Nanobody substitutions against a DUF1905 domain-containing protein

The nanobody covers a patch of strands and adjoining loops on the DUF1905 domain-containing protein of Nocardioides baekrokdamisoli, a surface of exposed aromatic side chains bordered by arginines. Every structure and binding effect described here is computed, not measured.

Target sequence: MAPVEWTVCGVVVEWRGPSPYFFLPMSVEDSAELKIEAAGLEYWGQVAVLVELGGATIETALFPQGDRYMVPLRAAVRRAEGLEVGMELTATVRIRYDR

Starting nanobody: EVQLVESGGGLVQTGGSLRLSCTASGSSISDYVMGWYRQVPGTQYELVAGILTDGSTGYEDSVKGRFTISRDNAKNTLYLQMNSLKPEDTGMYYCAGGEYLRTPDSWGQGTQVTVSS

This is the structural model for those sequences.
């Protein structure tokens, strides 16, 4: 019925201090669409997703921030993909219905 | 990787209060979504209260207004203040955290809370 994936193109940002937690922000428009599609699937504001990035598929959950969902990029992913703050990145996001 | 140790459970009468503590080592709790979970033996865990990395909090409906989750980053400690306790609050309480509140990556051993009528 509805689209099951979003192509997210954005700039990697750091949310927090000396132990940085990196994020790829979804656009406001994509976030609004995902929020509608995820109705009934949110768990305390989070949505379980699969993220395709480079050659890897990552199971994670979106973090809400304002009008956007933020794709977390954990340290292991960051090191494996050579990610740095300010880098432009393209990823594919799909809702996980098995959670 | 983070290790979590809960304390502060015990036996209390209906209407009483308890404060649970969860001390973390190995990593800063401010880097994770954190929550307090409870379980009656033989059942699934239930998220009772959660705190996101930006400090925003959420509560299960039956505890809203009675329970307060908080953290002290300097002490690397998560708290649950439980007021106006009821017998249905009885259970094993766990501190846990990770990237997703539904499936935390690290769990403590639990602390028993028993509320007598």
């Amino acid at each position: 019925m509805a689209p099951v994936e979003w192509t997210v193109c954005g700039v990697v940002v750091e949310w927090r201090g000396p132990s940085p937690y990196f994020f790829l922000p979804m656009s406001v428009e994509d976030s609004a669409e995902l929020k509608i599609e995820a109705a009934g699937l949110e768990y305390w504001g989070q949505v379980a997703v699969l993220v395709e990035l480079g050659g890897a598929t990552i199971e994670t959950a979106l973090f809400p921030q304002g009008d956007r969902y933020m794709v977390p990029l954990r340290a292991a992913v960051r090191r494996a993909e050579g990610l740095e703050v300010g880098m432009e990145l393209t990823a594919t996001v799909r809702i996980r219905y098995d959670r | 990787e983070v290790q979590l140790v809960e304390s502060g459970g015990g036996l209390v009468q209906t209407g009483g209060s308890l404060r649970l503590s969860c001390t973390a080592s190995g990593s800063s709790i401010s880097d994770y979504v954190m929550g307090w979970y409870r379980q009656v033996p033989g059942t699934q865990y239930e998220l009772v209260a959660g705190i996101l990395t930006d400090g925003s909090t959420g509560y299960e409906d039956s505890v809203k207004g009675r329970f307060t989750i908080s953290r002290d980053n300097a002490k690397n400690t998560l708290y649950l203040q439980m007021n106006s306790l009821k017998p249905e609050d009885t259970g094993m309480y766990y501190c846990a955290g990770g990237e997703y509140l539904r499936t935390p990556d690290s769990w403590g051993q639990g602390t028993q809370v028993t509320v007598s009528s």

Numbering is sequential along each chain and follows no antibody scheme. Substitutions are always in the binder, and each mutant is built on the running best. Initially, CDR1 and CDR2 meet target W15 and F63, while CDR3 spans target Y43, Q46 and R74.

Mutant 1. The binder bearing V33L/D105E is predicted to perform about like the running best. In CDR1, leucine rests against target F63 as valine does. In CDR3, the longer glutamate loses the salt bridge from D105 to target R74, suggesting that this pairing is dispensable. Neither substitution is kept.

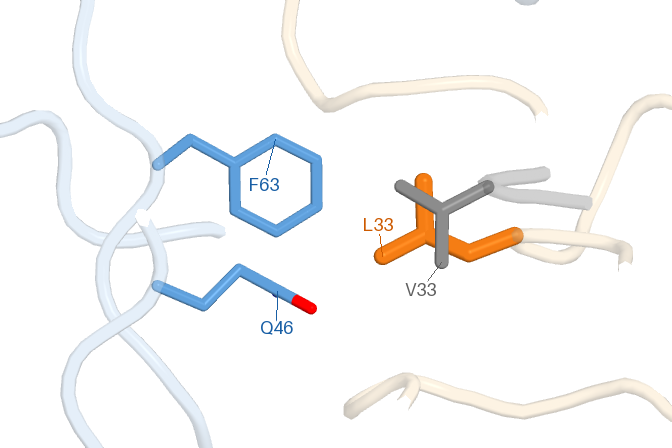
V33L beside target Q46 and F63, with the old side chain gray, the new one orange and target residues blue. Dashes in these pictures mark polar contacts in a single prediction; the description keeps to bonds found in a majority of the models.

Mutant 2. The binder bearing L101Y is predicted to stick to the target far worse than the running best. L101, in CDR3, lies against target Y43 and hydrogen-bonds through its backbone to Q46. With tyrosine, no reliable binding arrangement emerges, perhaps because the ring is too bulky here. Leucine stays.

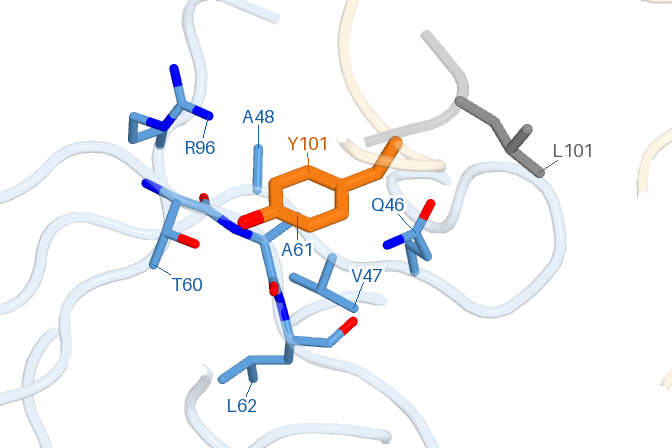
L101Y overlaid on the earlier design's pose, near target Q46, A48, T60 and A61.

Mutant 3. For V33I/Y100F, the computed result is a loss in binding relative to the running best. Binder V33 touches target F63, and Y100 in CDR3 nestles among target Y43, Q46, A48 and A61. The mutant's placement is uncertain, so either the added methyl group or the missing hydroxyl could be responsible. Both substitutions are dropped.

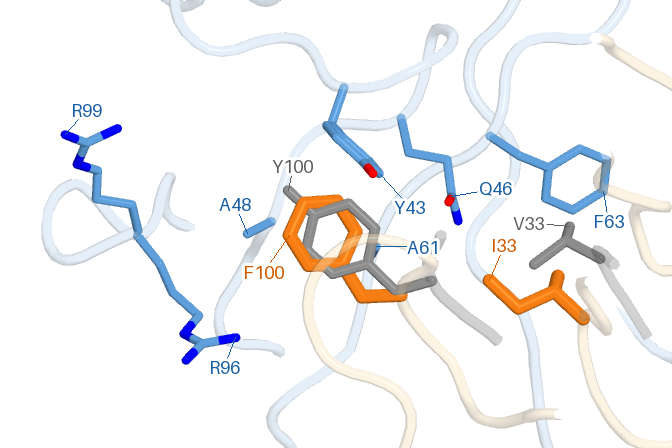
V33I/Y100F with target Y43, Q46, A48, A61 and F63.

Mutant 4. Once R102Y is introduced, the predicted interaction weakens. The CDR3 arginine lies along target Y43 and R99, whereas the tyrosine mutant finds no dependable position. A rigid, neutral ring may be a poor replacement for a flexible, charged chain. Arginine is retained.

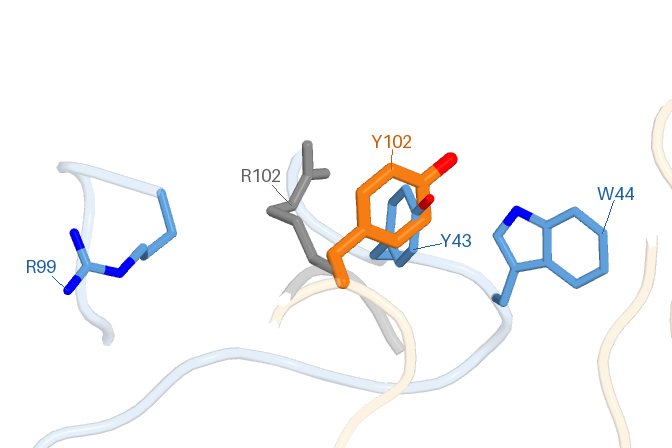
R102Y overlaid on the earlier design's pose, beside target Y43, W44 and R99.

Mutant 5. In the S30F/D54Y/E99L variant, the binder's modelled hold is stronger. F30 in CDR1 reaches target P18, where serine has no lasting contact. In CDR2, D54 touches only target W15, but Y54 adds F23, F63 and a hydrogen bond to the P64 backbone. L99 in CDR3 keeps the backbone bond to target Q46 and contact with R74, giving up the R74 salt bridge and a hydrogen bond to T60. Binder L52 also meets target Q46. Covering more nonpolar surface plausibly explains the gain, though no single substitution can yet be credited. This becomes the running best.

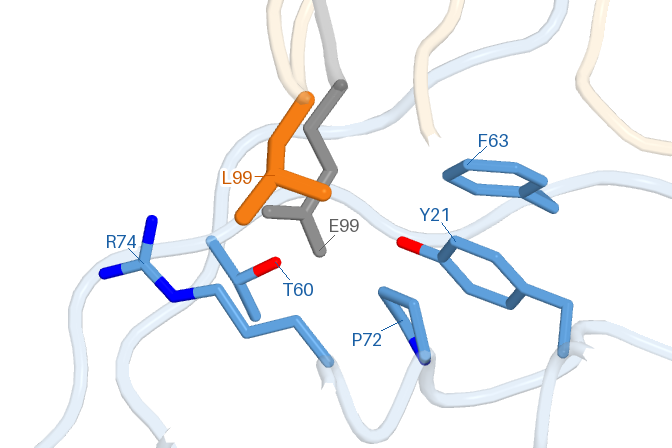
E99L among target Y21, T60, F63, P72 and R74.

Mutant 6. The binder bearing the reversion L99E is predicted to roughly match the running best. Glutamate restores the bonds to target T60 and R74, while binder Y32 picks up R74 and L52 picks up F63. These polar bonds may only repay the cost of taking a charge out of water. The previous gain therefore probably comes from F30, Y54 or both. L99 stays.

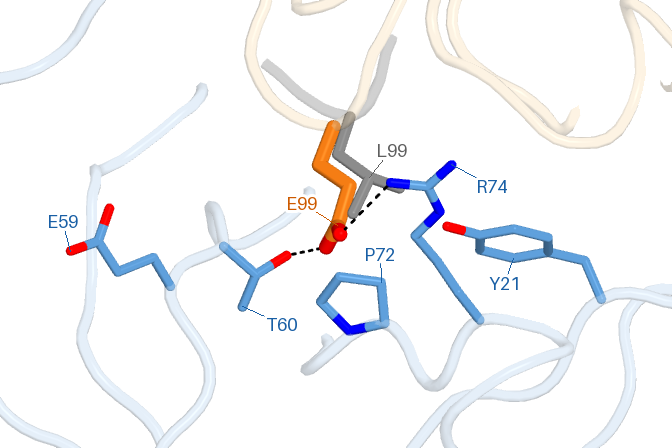
L99E among target Y21, E59, T60, P72 and R74.

Mutant 7. The binder bearing R102A is expected to stick less well than the running best. Alanine still touches target Y43, so the contacts do not explain the loss. With tyrosine also unfavorable, arginine's charge or flexible reach may matter. R102 stays.

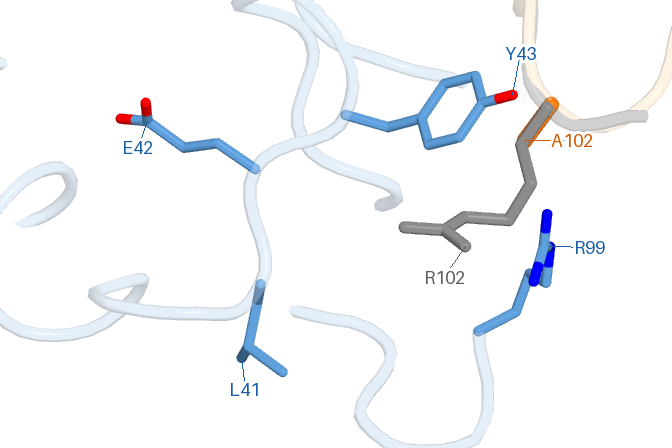
R102A near target L41, E42, Y43 and R99.

Mutant 8. For F30L/D31L/R102Y, the predicted result is a large loss in binding. The substitutions remove the ring against target P18, the CDR1 aspartate that hydrogen-bonds to target S19, and the arginine on target Y43. No trustworthy complex is obtained. R102Y is unfavorable alone in mutant 4, so the leucines' share is unclear. None is kept.

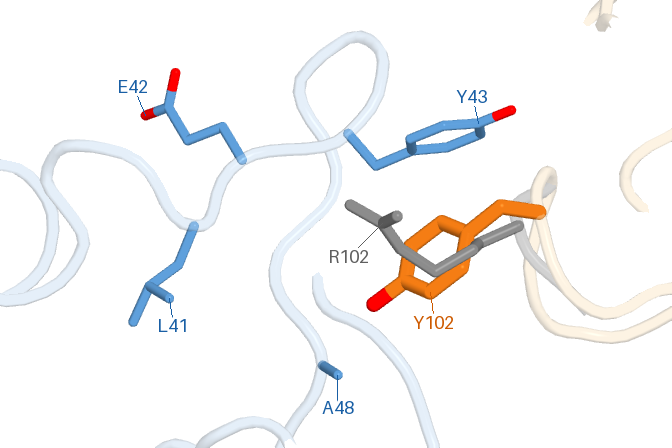
R102Y overlaid on the earlier design's pose, near target L41, E42, Y43 and A48.

Mutant 9. Once L52Y/T53I is introduced, the modelled interaction strengthens. In CDR2, Y52 keeps leucine's contacts with target Q46 and P64, adds F63, and hydrogen-bonds to the W44 backbone. I53 extends threonine's contacts with target Y21 and F63 to W15 and F23. A fully nonpolar side chain should suit that aromatic cluster, although the two contributions are not separated. Both enter the running best.

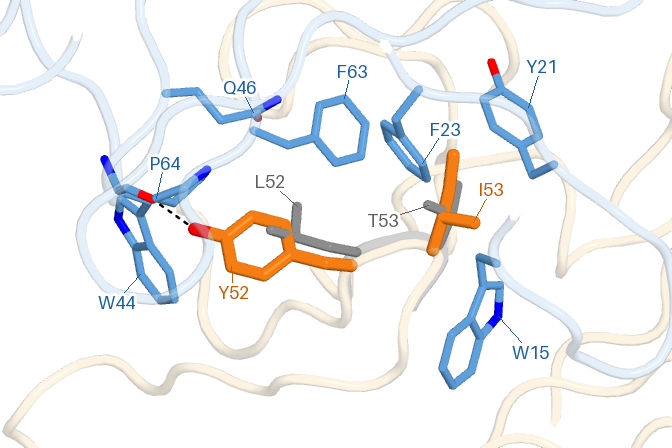
L52Y/T53I with target W15, Y21, F23, W44, Q46, F63 and P64.

Mutant 10. In the G50K variant, the binder's predicted hold is stronger. Glycine at this CDR2 position only grazes target W44, whereas lysine lies against it. Binder framework residue E60 also reaches W44, and L101 gains packing against target Q46. Lysine's long chain probably fills empty space, and its charge may interact favorably with the indole ring. K50 is carried forward.

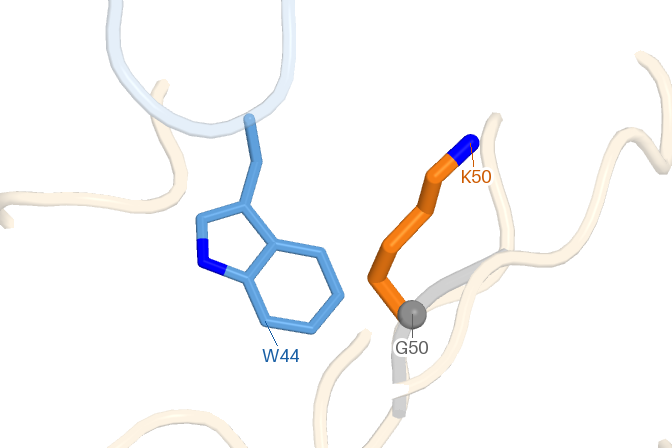
G50K beside target W44.

Mutant 11. The binder bearing Y54D is predicted to underperform the running best by a wide margin. Aspartate still touches target W15 and forms a hydrogen bond to Q65, but loses F23, F63 and the bond to the P64 backbone. Binder L99 also leaves target F63, and a new backbone bond from I53 to target W15 does not compensate. A small, charged group appears ill suited to this aromatic surface. Y54 stays.

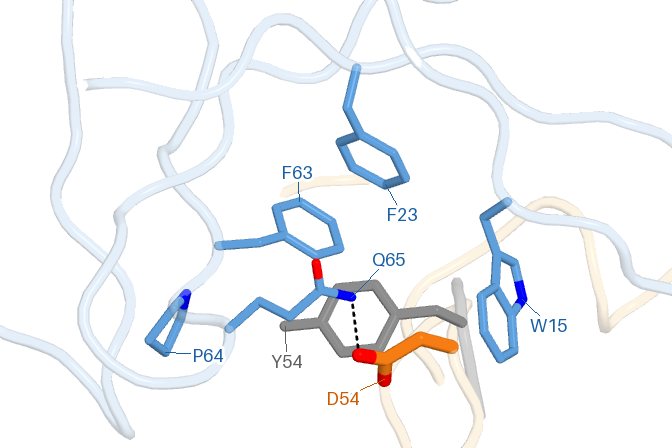
Y54D among target W15, F23, F63, P64 and Q65.

Mutant 12. The binder bearing Y54K is expected to stick far worse than the running best. Lysine reaches target W15 and F23 and hydrogen-bonds to Q65, yet misses F63 and the P64 backbone. Binder L99 again loses target F63. Since both charges fare badly, the site likely favors tyrosine's ring and the placement of its hydroxyl. Tyrosine is retained.

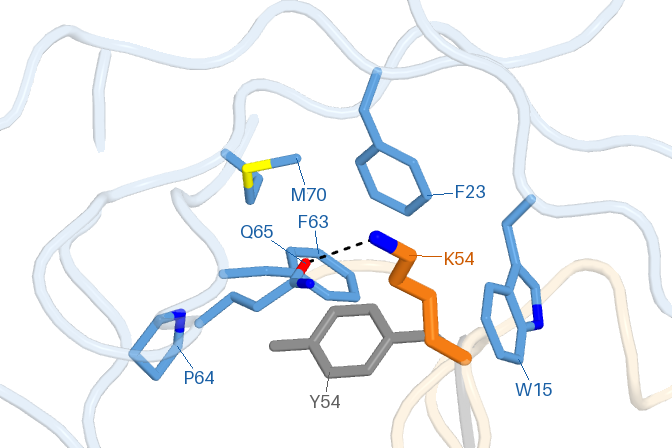
Y54K among target W15, F23, F63, P64, Q65 and M70.

Mutant 13. For F30S/R102F, the computed result is a large loss in binding. In the running best, F30 covers target W15 and P18, and R102 lies on target Y43. The mutant cannot be placed reliably. The loss fits the earlier preference for R102, so the value of F30 remains unresolved. Neither substitution is kept.

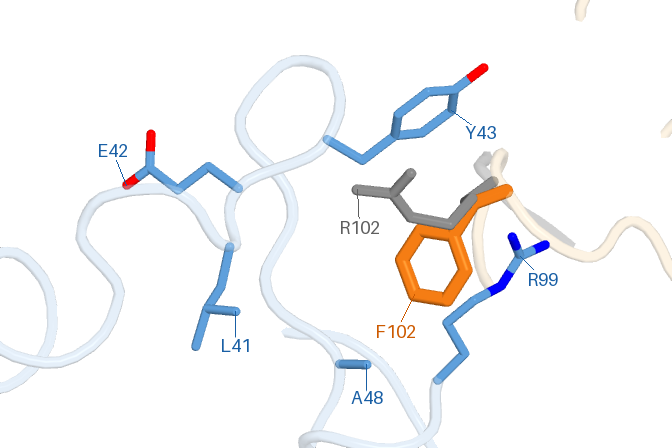
R102F near target L41, E42, Y43, A48 and R99.

Mutant 14. Once Y54D/S56T/L99K is introduced, the predicted interaction weakens sharply, leaving no well-defined complex. Y54D alone causes a large loss and could account for this. S56 in CDR2 has no stable target contact to lose. L99 touches target F63, P72 and R74, where lysine might be repelled by the arginine, but that effect is not isolated. All are discarded.

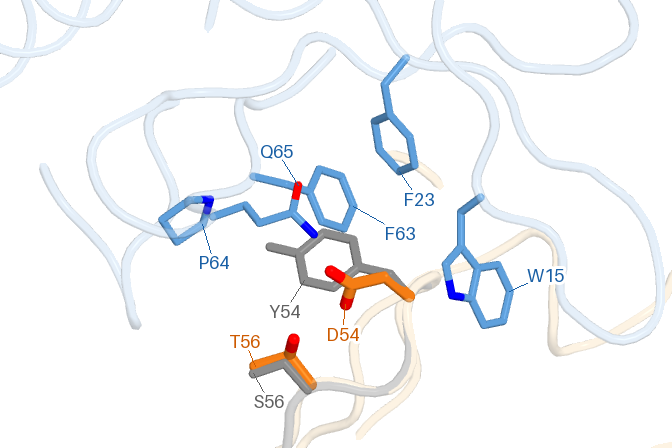
Y54D/S56T overlaid on the earlier design's pose, with target W15, F23, F63, P64 and Q65.

Mutant 15. In the Y52N/L99F/L101Q variant, the binder's modelled hold is much weaker, and its orientation is uncertain. Asparagine removes the ring lying on target Q46, F63 and P64. Phenylalanine adds bulk near target P72 and R74, and glutamine puts a polar group against target Y43. Any of these could contribute, and none is kept.

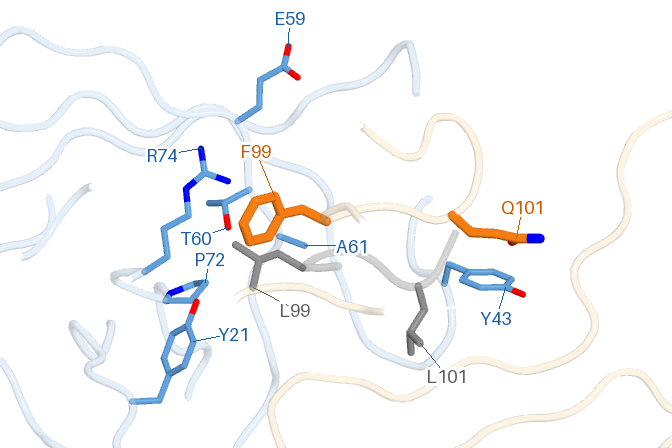
L99F/L101Q with target Y21, Y43, T60, A61, P72 and R74.

Mutant 16. The binder bearing Y52L/Y100Q is predicted to fall far short of the running best. L52 keeps only target P64, losing Q46, F63 and the W44 backbone bond. Q100 touches target T60 and A61 but gives up Y43, Q46 and A48, and binder L99 loses target F63. Hydrogen bonds appear from D31 to target S19 and from K50 to the target W44 backbone, but seemingly cannot replace the packing of two rings. Both tyrosines stay.

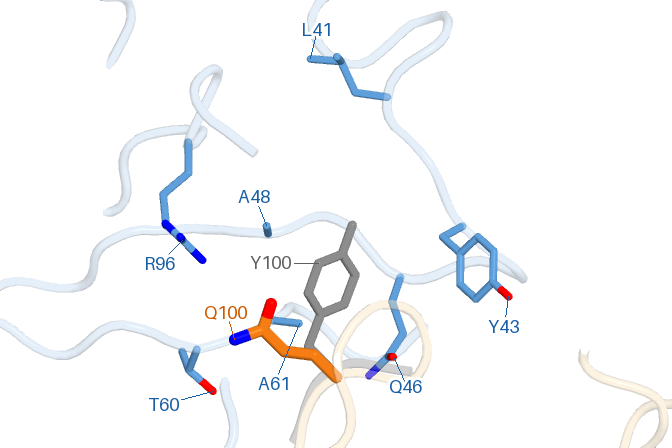
Y100Q with target Y43, Q46, A48, T60 and A61.

The overall best is mutant 10, which carries S30F/G50K/L52Y/T53I/D54Y/E99L. It is predicted to bind far better than the starting nanobody, with a confidently modelled interface.

Final nanobody: EVQLVESGGGLVQTGGSLRLSCTASGSSIFDYVMGWYRQVPGTQYELVAKIYIYGSTGYEDSVKGRFTISRDNAKNTLYLQMNSLKPEDTGMYYCAGGLYLRTPDSWGQGTQVTVSS

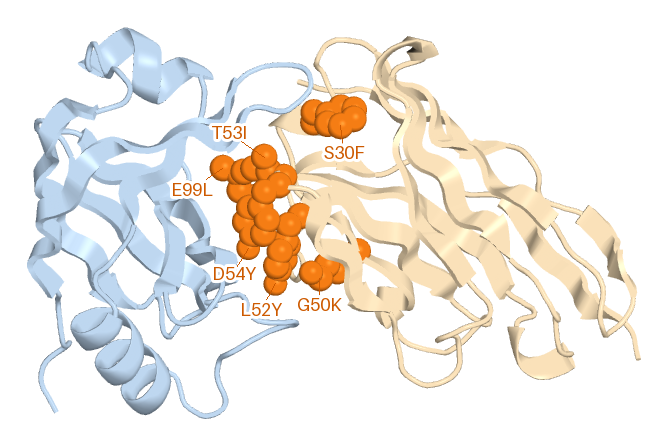
The whole final complex, with the target pale blue, the binder pale orange and side chains that differ from the start as orange spheres.

The predictions favor broad, largely nonpolar coverage of this target's exposed rings. At target W15, Y21, F23 and F63, the clearest preference is for binder Y54, which combines ring packing with a hydrogen bond to the target backbone. Y52 and I53 are favored as a pair, and F30 covers target P18, though its separate value is untested. Target W44 favors lysine over glycine at binder position 50.

Around target Y43 and Q46, the predictions favor keeping Y100, L101 and R102 in CDR3. Position 99 accepts leucine or glutamate, and salt bridges to target R74 show no clear benefit. The changes to avoid are aspartate or lysine at 54, tyrosine at 101, alanine or an aromatic ring at 102, and replacing the tyrosines at 52 and 100 together with smaller side chains.